Mutating a minibinder against a RelE/ParE family toxin

The starting design was a 93-residue helical minibinder that lay with its second helix against the helices of its target, a type II toxin-antitoxin system RelE/ParE family toxin from Opitutaceae. Structures and binding outcomes alike were computational predictions, with no experimental measurements behind them.

Target sequence: MTGKPVVALAIVSEDVQNAYDYFSARLPEGGDRFLDRYFETTDRIAINPWSYPVKFDDYHRALIPRSDFAIYYFQEKTRSVVVAVIHARRNPRLILNLARGRR

Starting binder sequence: NKDEEILEKVLERYLEKLKKILENFKKEIEENPPEEAIEFLAKELRKVKARQRLFSRNVISPVKPEDIEEAEKVFNKAIEIIEDILEKIKEEQ

Modelled complex:
């Protein structure tokens, strides 16, 4: 099928933890709910990496529902690689520079 | 390869953070009322569990099975220690 496994750069664990902490500070279960939505979104990317639009270069942006955070990823032949998880309203040039620097 | 080296360093930093968290637990218990210590520990426990979920699902491939098992032991041990402390504090209430 068209599906590919999704992996994340090691530094993305810090991105996701930061978002988790942000939501946990608002509600006790907020971080767990965010993490569930994050994994639901990566599962959709795994099923079909073309489900989300390319926004710049070869980076796709998948909005995580009800969070204002987005997953940025690029495709390799056999996998999709998450490069960042950051607030969707951040400056696009800052996001691009961040993604390039991590890659 | 570079992916394996990066993963190893992330694990080392995570282990170091866990050690610091456990040291802070001891200070938190000694310096604060039991209710505040319980709330702090519960919050930190959820953070450790979140990191465990991230590691198990979005680890950069390739990762040796033995590295995954080692990381899971570290997460499980940290969780066990925190839960034991929480139970003891609650029993004293």
């Amino acid at each position: 099928m068209t599906g590919k496994p999704v992996v994340a750069l090691a530094i993305v664990s810090e991105d996701v933890q930061n978002a988790y902490d942000y939501f946990s500070a608002r509600l006790p279960e907020g971080g767990d709910r965010f993490l569930d939505r994050y994994f639901e979104t990566t599962d959709r990317i795994a099923i079909n990496p073309w489900s989300y639009p390319v926004k710049f270069d070869d980076y796709h942006r998948a909005l995580i529902p009800r969070s204002d955070f987005a997953i940025y990823y690029f495709q390799e032949k056999t996998r999709s690689v998450v490069v960042a998880v950051i607030h969707a309203r951040r400056n696009p040039r800052l996001i691009l520079n961040l993604a390039r620097g991590r890659r | 390869n570079k992916d394996e080296e990066i993963l190893e360093k992330v694990l080392e930093r995570y282990l170091e953070k866990l050690k610091k968290i456990l040291e802070n637990f001891k200070k938190e218990i000694e310096e604060n009322p039991p209710e505040e210590a319980i709330e702090f520990l519960a919050k930190e426990l959820r953070k450790v569990k979140a990191r465990q979920r991230l590691f198990s699902r979005n680890v950069i491939s390739p990762v040796k099975p033995e590295d995954i098992e080692e990381a899971e032991k570290v997460f499980n041990k940290a969780i066990e220690i925190i839960e034991d402390i929480l139970e003891k504090i609650k029993e004293e209430q």

On that second helix, binder Leu54 sat among target Val16, Leu35, Tyr38 and Phe39, and Ala50 rested against target Tyr20. Binder Arg51, Arg53 and Arg57 formed salt bridges with target Glu14, Asp36 and Asp43, respectively. The following loop hydrogen-bonded to the target's strand at Ala8, while the first helix reached target Ala10 and Glu14. Each round mutated the best design so far, called the reference.

In round 1, D3Q/K47R/N58T gave a firmer predicted hold than the starting design. On the second helix, Lys47 had only grazed target Gln17, Tyr20 and Asp21; Arg47 packed against them and formed a salt bridge with Asp21, plausibly helped by its longer reach. Near the binder's N-terminus, Gln3 found target Leu9 and the Ala10 backbone, where Asp3 had held nothing steadily. In the loop, Thr58 gave up Asn58's backbone hydrogen bond to target Ala8 and its packing on Tyr38. Individual contributions could not be separated, and all three mutations were carried forward.

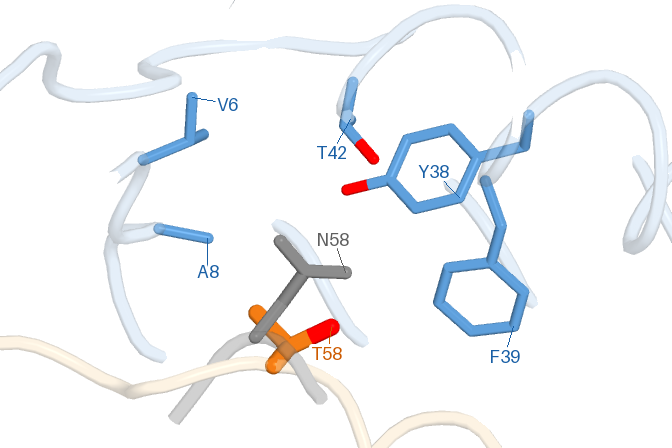
N58T near target Ala8, Tyr38 and Phe39, with the old side chain gray, the new one orange and target residues blue. Only one of the repeated predictions is pictured each time, with dashes for its possible hydrogen bonds; only those that persist from model to model count as bonds in the text.

In round 2, R13K/R57Y/S61A looked like a far worse binder than the reference in the prediction. It could not be placed confidently, so only the old contacts offered clues. Binder Arg13 had paired with target Glu14, Arg57 had lain on Phe39 and paired with Asp43, and Ser61 had hydrogen-bonded to Arg79. Tyrosine cannot form a salt bridge and alanine lacks a hydroxyl, so several polar contacts may have failed together.

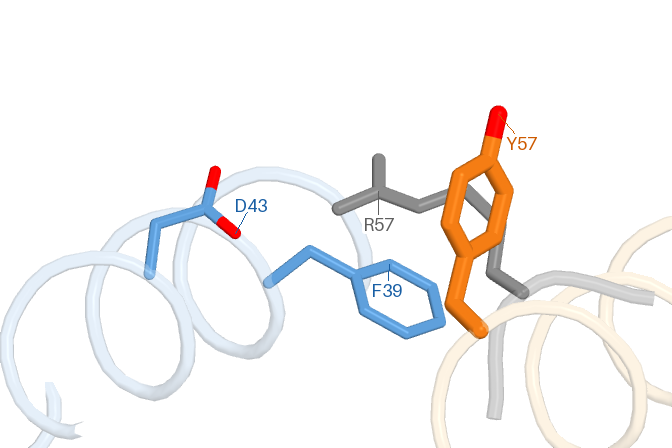
R57Y beside target Phe39 and Asp43.

In round 3, K2P/V59A left predicted affinity about the same, and the reference stayed. Pro2 lost the hydrogen bond from binder Lys2 to the target's Gly101 backbone, though neighboring Gln3 gained one to the Arg102 backbone. In the loop, Ala59 kept Val59's packing on target Val7 and its backbone hydrogen bond with Ala8. Such a bond needs no particular side chain, which may explain the tolerance.

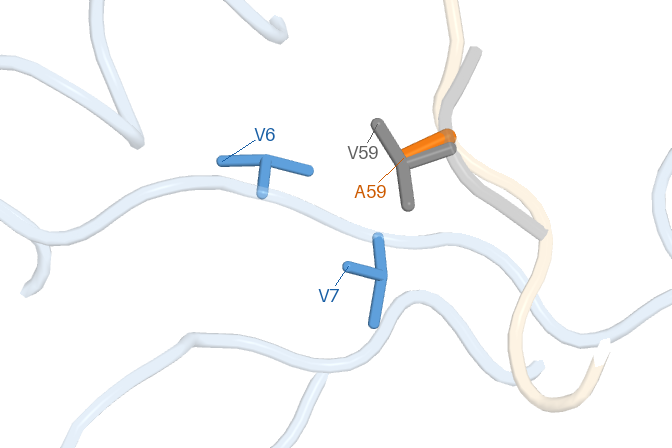
V59A next to target Val6 and Val7.

Round 4 tried K2L/A50E, which sharply lowered predicted affinity and left no reliable pose. Leucine could not reproduce binder Lys2's hydrogen bond to target Gly101, but losing that had been tolerated in round 3. Suspicion therefore fell on position 50, where a larger, charged glutamate replaced an alanine tucked against target Tyr20, in a region that also held the acidic Asp32.

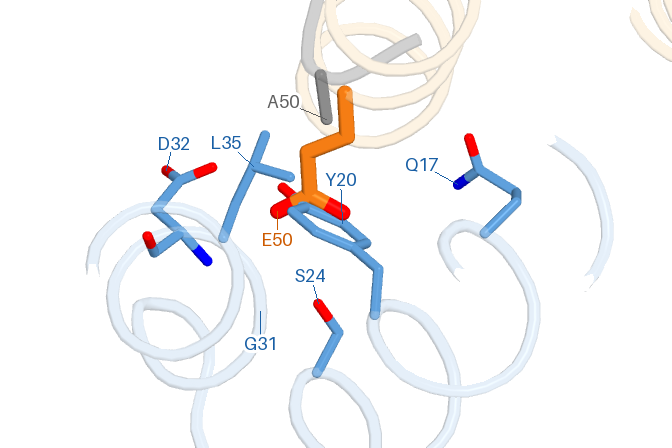
A50E laid onto the earlier design's pose, near target Tyr20, Asp32 and Leu35.

When R47Y/R53K was modeled in round 5, the complex was greatly destabilized, and the binder shifted. Tyr47 still touched target Tyr20 but lost Arg47's packing on Gln17 and Asp21, along with the salt bridge. Lys53 kept target Phe39 but lost Arg53's contacts with Leu35 and Asp36. New hydrogen bonds from binder Arg51 and Arg57 evidently did not compensate. Positive charge alone seemed insufficient to preserve the contacts at position 53.

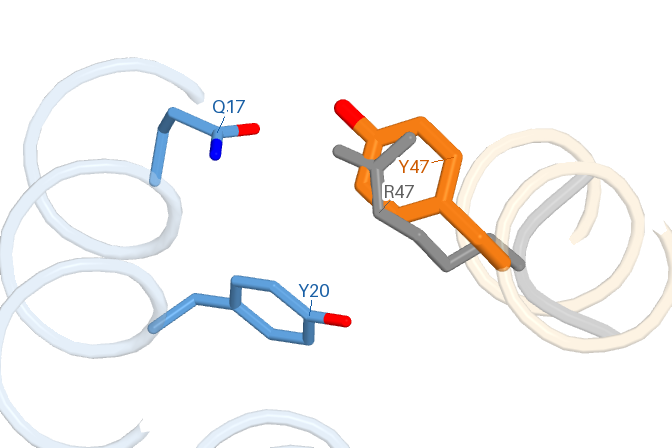
R47Y near target Gln17 and Tyr20, with the old binder laid onto the new pose.

In round 6, I6T/R51M/S61D had a far firmer predicted hold than the reference. Thr6 only brushed target Ala10, whereas Ile6 had packed on Ala10 and Ile11. Met51 gave up Arg51's salt bridge to target Glu14 but still packed on Gln17, where an uncharged, flexible chain may have fitted better. Asp61 kept Ser61's contacts with target Val7 and Ala8 and turned its hydrogen bond with Arg79 into a salt bridge. No mutation could be singled out, and this variant became the reference.

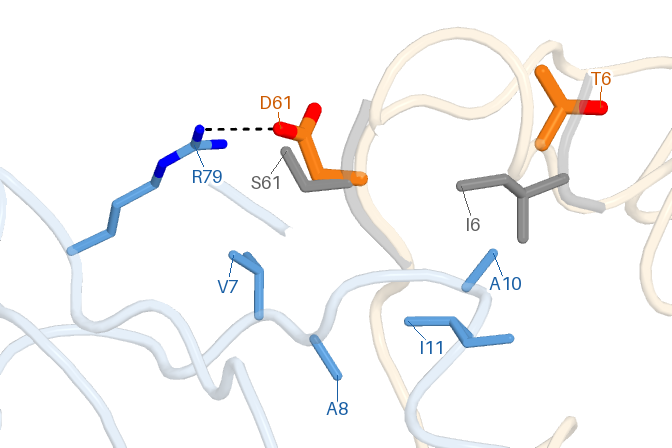
S61D and I6T with target Val7, Ala8, Ala10, Ile11 and Arg79.

In round 7, E30K/P62L looked like a worse binder in the model and was dropped. Neither binder position, 30 in the first helix or 62 in the loop, touched the target steadily before or after, so contacts did not explain the result. Removing proline may have loosened the loop beside Asp61.

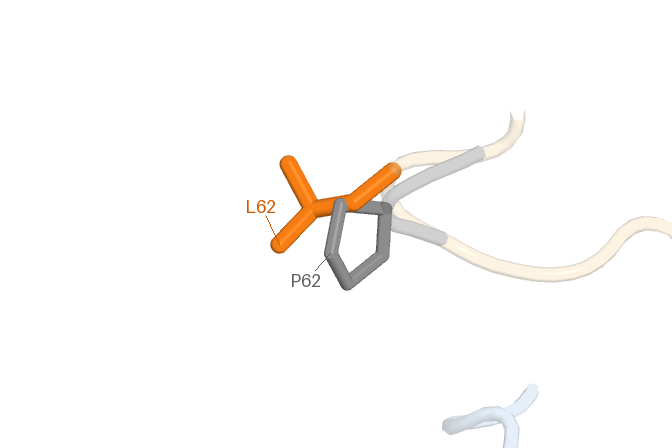
P62L, with no target residue close enough to be drawn.

In round 8, K2H/E5L/D61S did not appreciably alter predicted affinity and was not kept. Near the binder's N-terminus, His2 grazed target Gly101 as Lys2 had, and Leu5 packed on Ile11 as Glu5 had. Ser61 returned to a hydrogen bond with target Arg79 and kept the backbone bond with Ala8. Unless the other mutations masked a loss, the Asp61 salt bridge was probably not the main source of the gain in round 6.

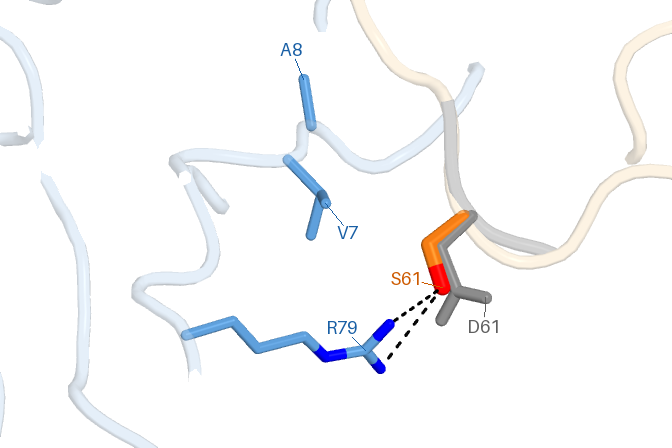
D61S beside target Val7, Ala8 and Arg79.

Round 9 tried R47K/A50V/L54R, which lowered predicted affinity steeply and yielded no trustworthy placement. Binder Leu54 had nestled among target Ser13, Val16, Leu35 and Phe39, a mostly hydrophobic patch where burying arginine's charge would be costly. Valine added bulk where Ala50 had met target Tyr20, and lysine replaced the Arg47 that had paired with Asp21. Any of these could have contributed.

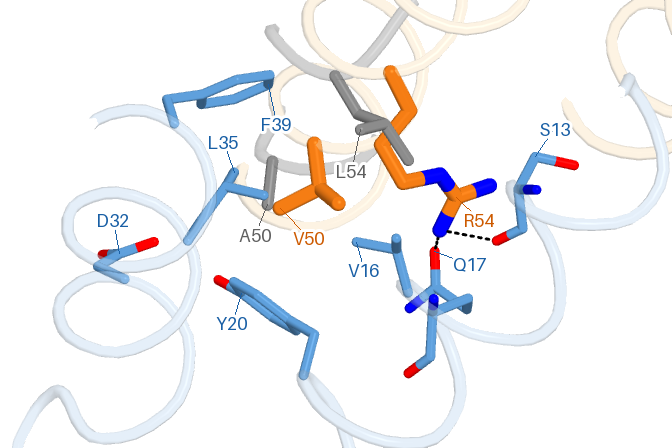
L54R and A50V among target Val16, Tyr20, Leu35 and Phe39.

When N32L/V48S was modeled in round 10, the complex was stabilized, and both mutations joined the reference. Neither position 32, in a binder loop, nor 48, in the second helix, made steady target contact before or after. Elsewhere, binder Glu5 gained packing on target Arg102, Val10 on Ile11, and Arg47 on Asp21. The effect was presumably indirect, perhaps through how the binder's helices settled together.

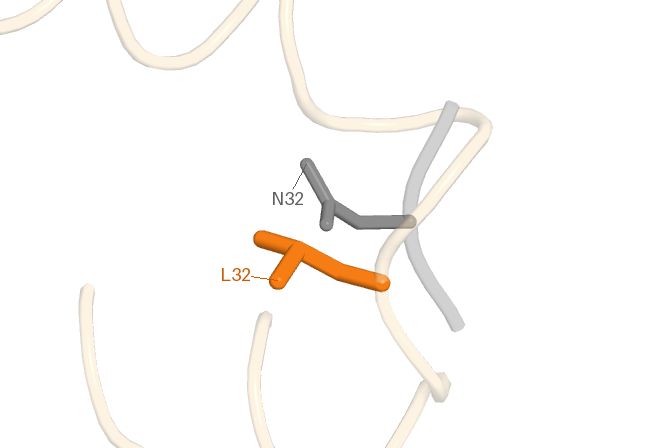
N32L, with no target residue near enough to be drawn.

In round 11, V10I/F25L/F55L had a far looser predicted hold than the reference. In the first helix, Ile10 kept Val10's contacts with target Ala10, Ile11 and Glu14, and position 25 stayed clear of the target. In the second, Leu55 lost Phe55's packing on target Ser13. That seemed little for so large a drop; shrinking two phenylalanines may also have disturbed the binder's own core.

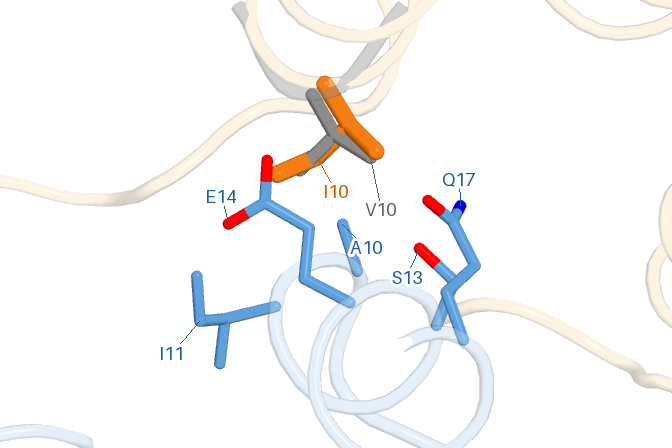
V10I near target Ala10, Ile11 and Glu14.

In round 12, Y14N/A42S/V74I was predicted to be a worse binder than the reference. Binder Tyr14, in the first helix, had packed on target Gln17, which the smaller Asn14 scarcely reached. Positions 42 and 74, in the second and third helices, had no steady target contacts either way. The packing gained in round 10 also disappeared. Losing the broad aromatic surface was one plausible cause.

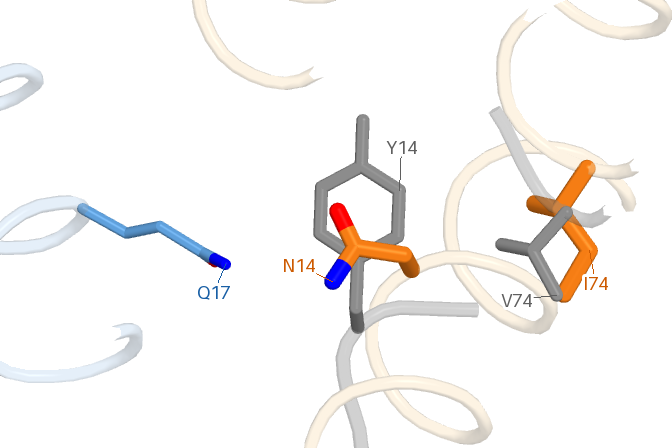
Y14N and V74I, with target Gln17.

In round 13, V10I/Y14N/P62L decreased predicted affinity. This time Asn14 hydrogen-bonded to target Gln17 in place of tyrosine's packing. Ile10 kept target Glu14 but lost Val10's contacts with Ala10 and Ile11, while Leu62 lost proline's faint touch on Leu9. The binder's N-terminal contacts also rearranged. Each mutation had already appeared in a poorer variant, but never alone, so the blame remained unassigned.

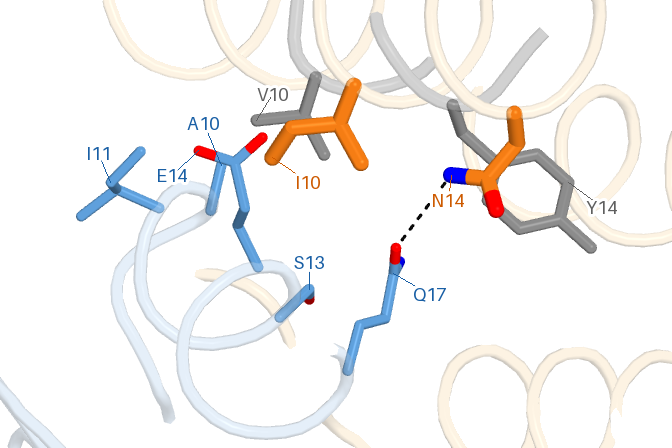
V10I and Y14N near target Ala10, Ile11, Glu14 and Gln17.

Round 14 tried R13K/F55L, which lowered predicted affinity. Binder Lys13 preserved Arg13's salt bridge with target Glu14, but Leu55 again lost the contact with Ser13, and neighboring Leu54 came off target Leu35. This suggested that Phe55 helped seat the second helix, although the lysine could not be cleared.

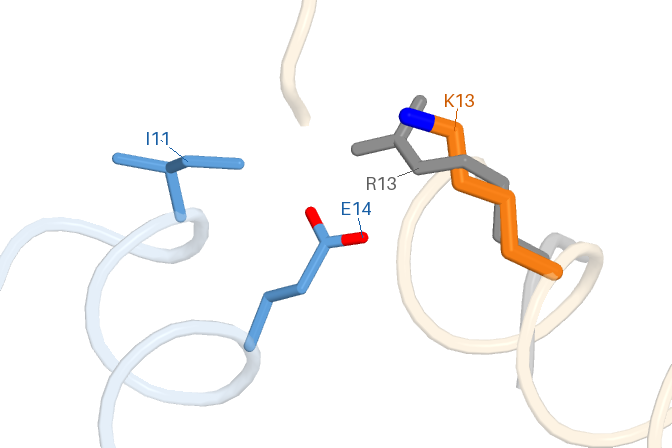
R13K beside target Ile11 and Glu14.

When L7E/K43M was modeled in round 15, the complex was strongly destabilized. Binder position 7 only skimmed target Ala10 as either residue, while Met43 packed on target Pro28 instead of Lys43's partner, Ser24. Binder Arg47 also lost packing on target Asp21. These modest changes did not account well for the size of the loss; both mutations made the binder more negative, which may have suited this acid-rich face poorly.

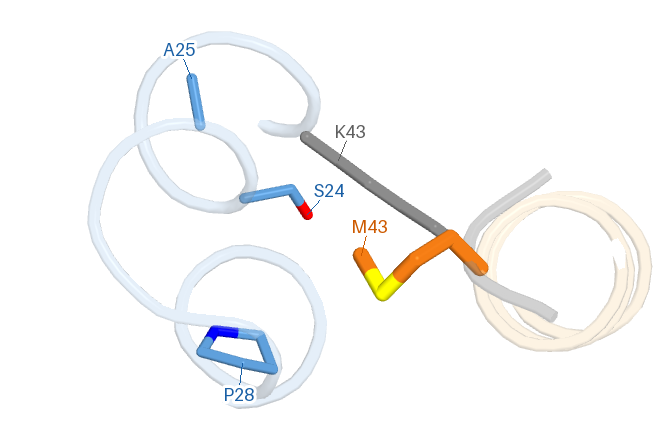
K43M near target Ser24, Ala25 and Pro28.

In round 16, F55I/R57S/I60V had a much looser predicted hold than the reference. Ser57 still touched target Phe39 but lost Arg57's salt bridge with Asp43. Ile55 barely reached target Ser13, against which Phe55 had packed, while Val60 kept Ile60's contact with Ala10 in the loop. The changes at binder positions 55 and 57 were the likelier causes, consistent with earlier replacements there.

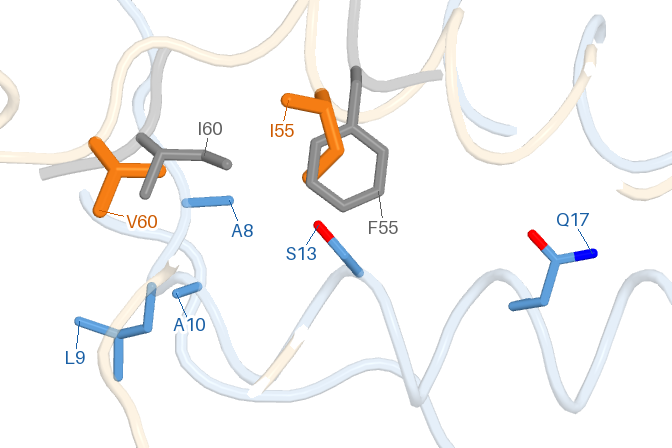
I60V and F55I near target Ala10, Ser13 and Gln17.

The best design overall was the round 10 variant, carrying D3Q/I6T/N32L/K47R/V48S/R51M/N58T/S61D. It had a confidently modeled interface and was predicted to bind far better than the start.

Final binder sequence: NKQEETLEKVLERYLEKLKKILENFKKEIEELPPEEAIEFLAKELRRSKAMQRLFSRTVIDPVKPEDIEEAEKVFNKAIEIIEDILEKIKEEQ

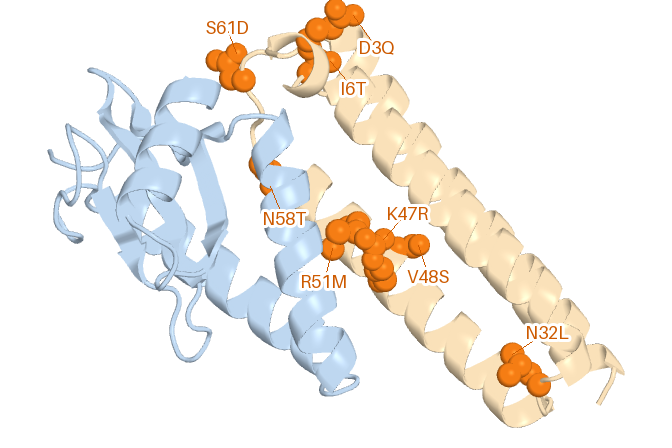
The whole final complex, with the target pale blue, the binder pale orange and side chains that differ from the start as orange spheres.

Although mutations were always tested in groups, the predictions favored a consistent pattern: a hydrophobic center edged with positive charge. On the binder's second helix, that meant leucine at 54 against target Val16, Leu35 and Phe39, a small alanine at 50 against Tyr20, methionine at 51 over Gln17 and Tyr20, and phenylalanine at 55 by Ser13. Around these, arginines at 46, 47, 53 and 57 paired with target Asp32, Asp21, Asp36 and Asp43, respectively. On the first helix, the favored design had Val10 against target Ala10 and Ile11, Arg13 paired with Glu14, aromatic Tyr14 on Gln17, and Lys17 paired with Asp21.

The binder's loop held the target's strand at Ala8 through backbone hydrogen bonds, tolerating valine or alanine at 59 and aspartate or serine at 61 opposite target Arg79. The predictions disfavored variants that put bulk or charge at binder positions 50 and 54, replaced the arginines at 47, 53 or 57, or gave up Tyr14, Phe55 or Pro62, as well as the one that traded away Leu7 and Lys43.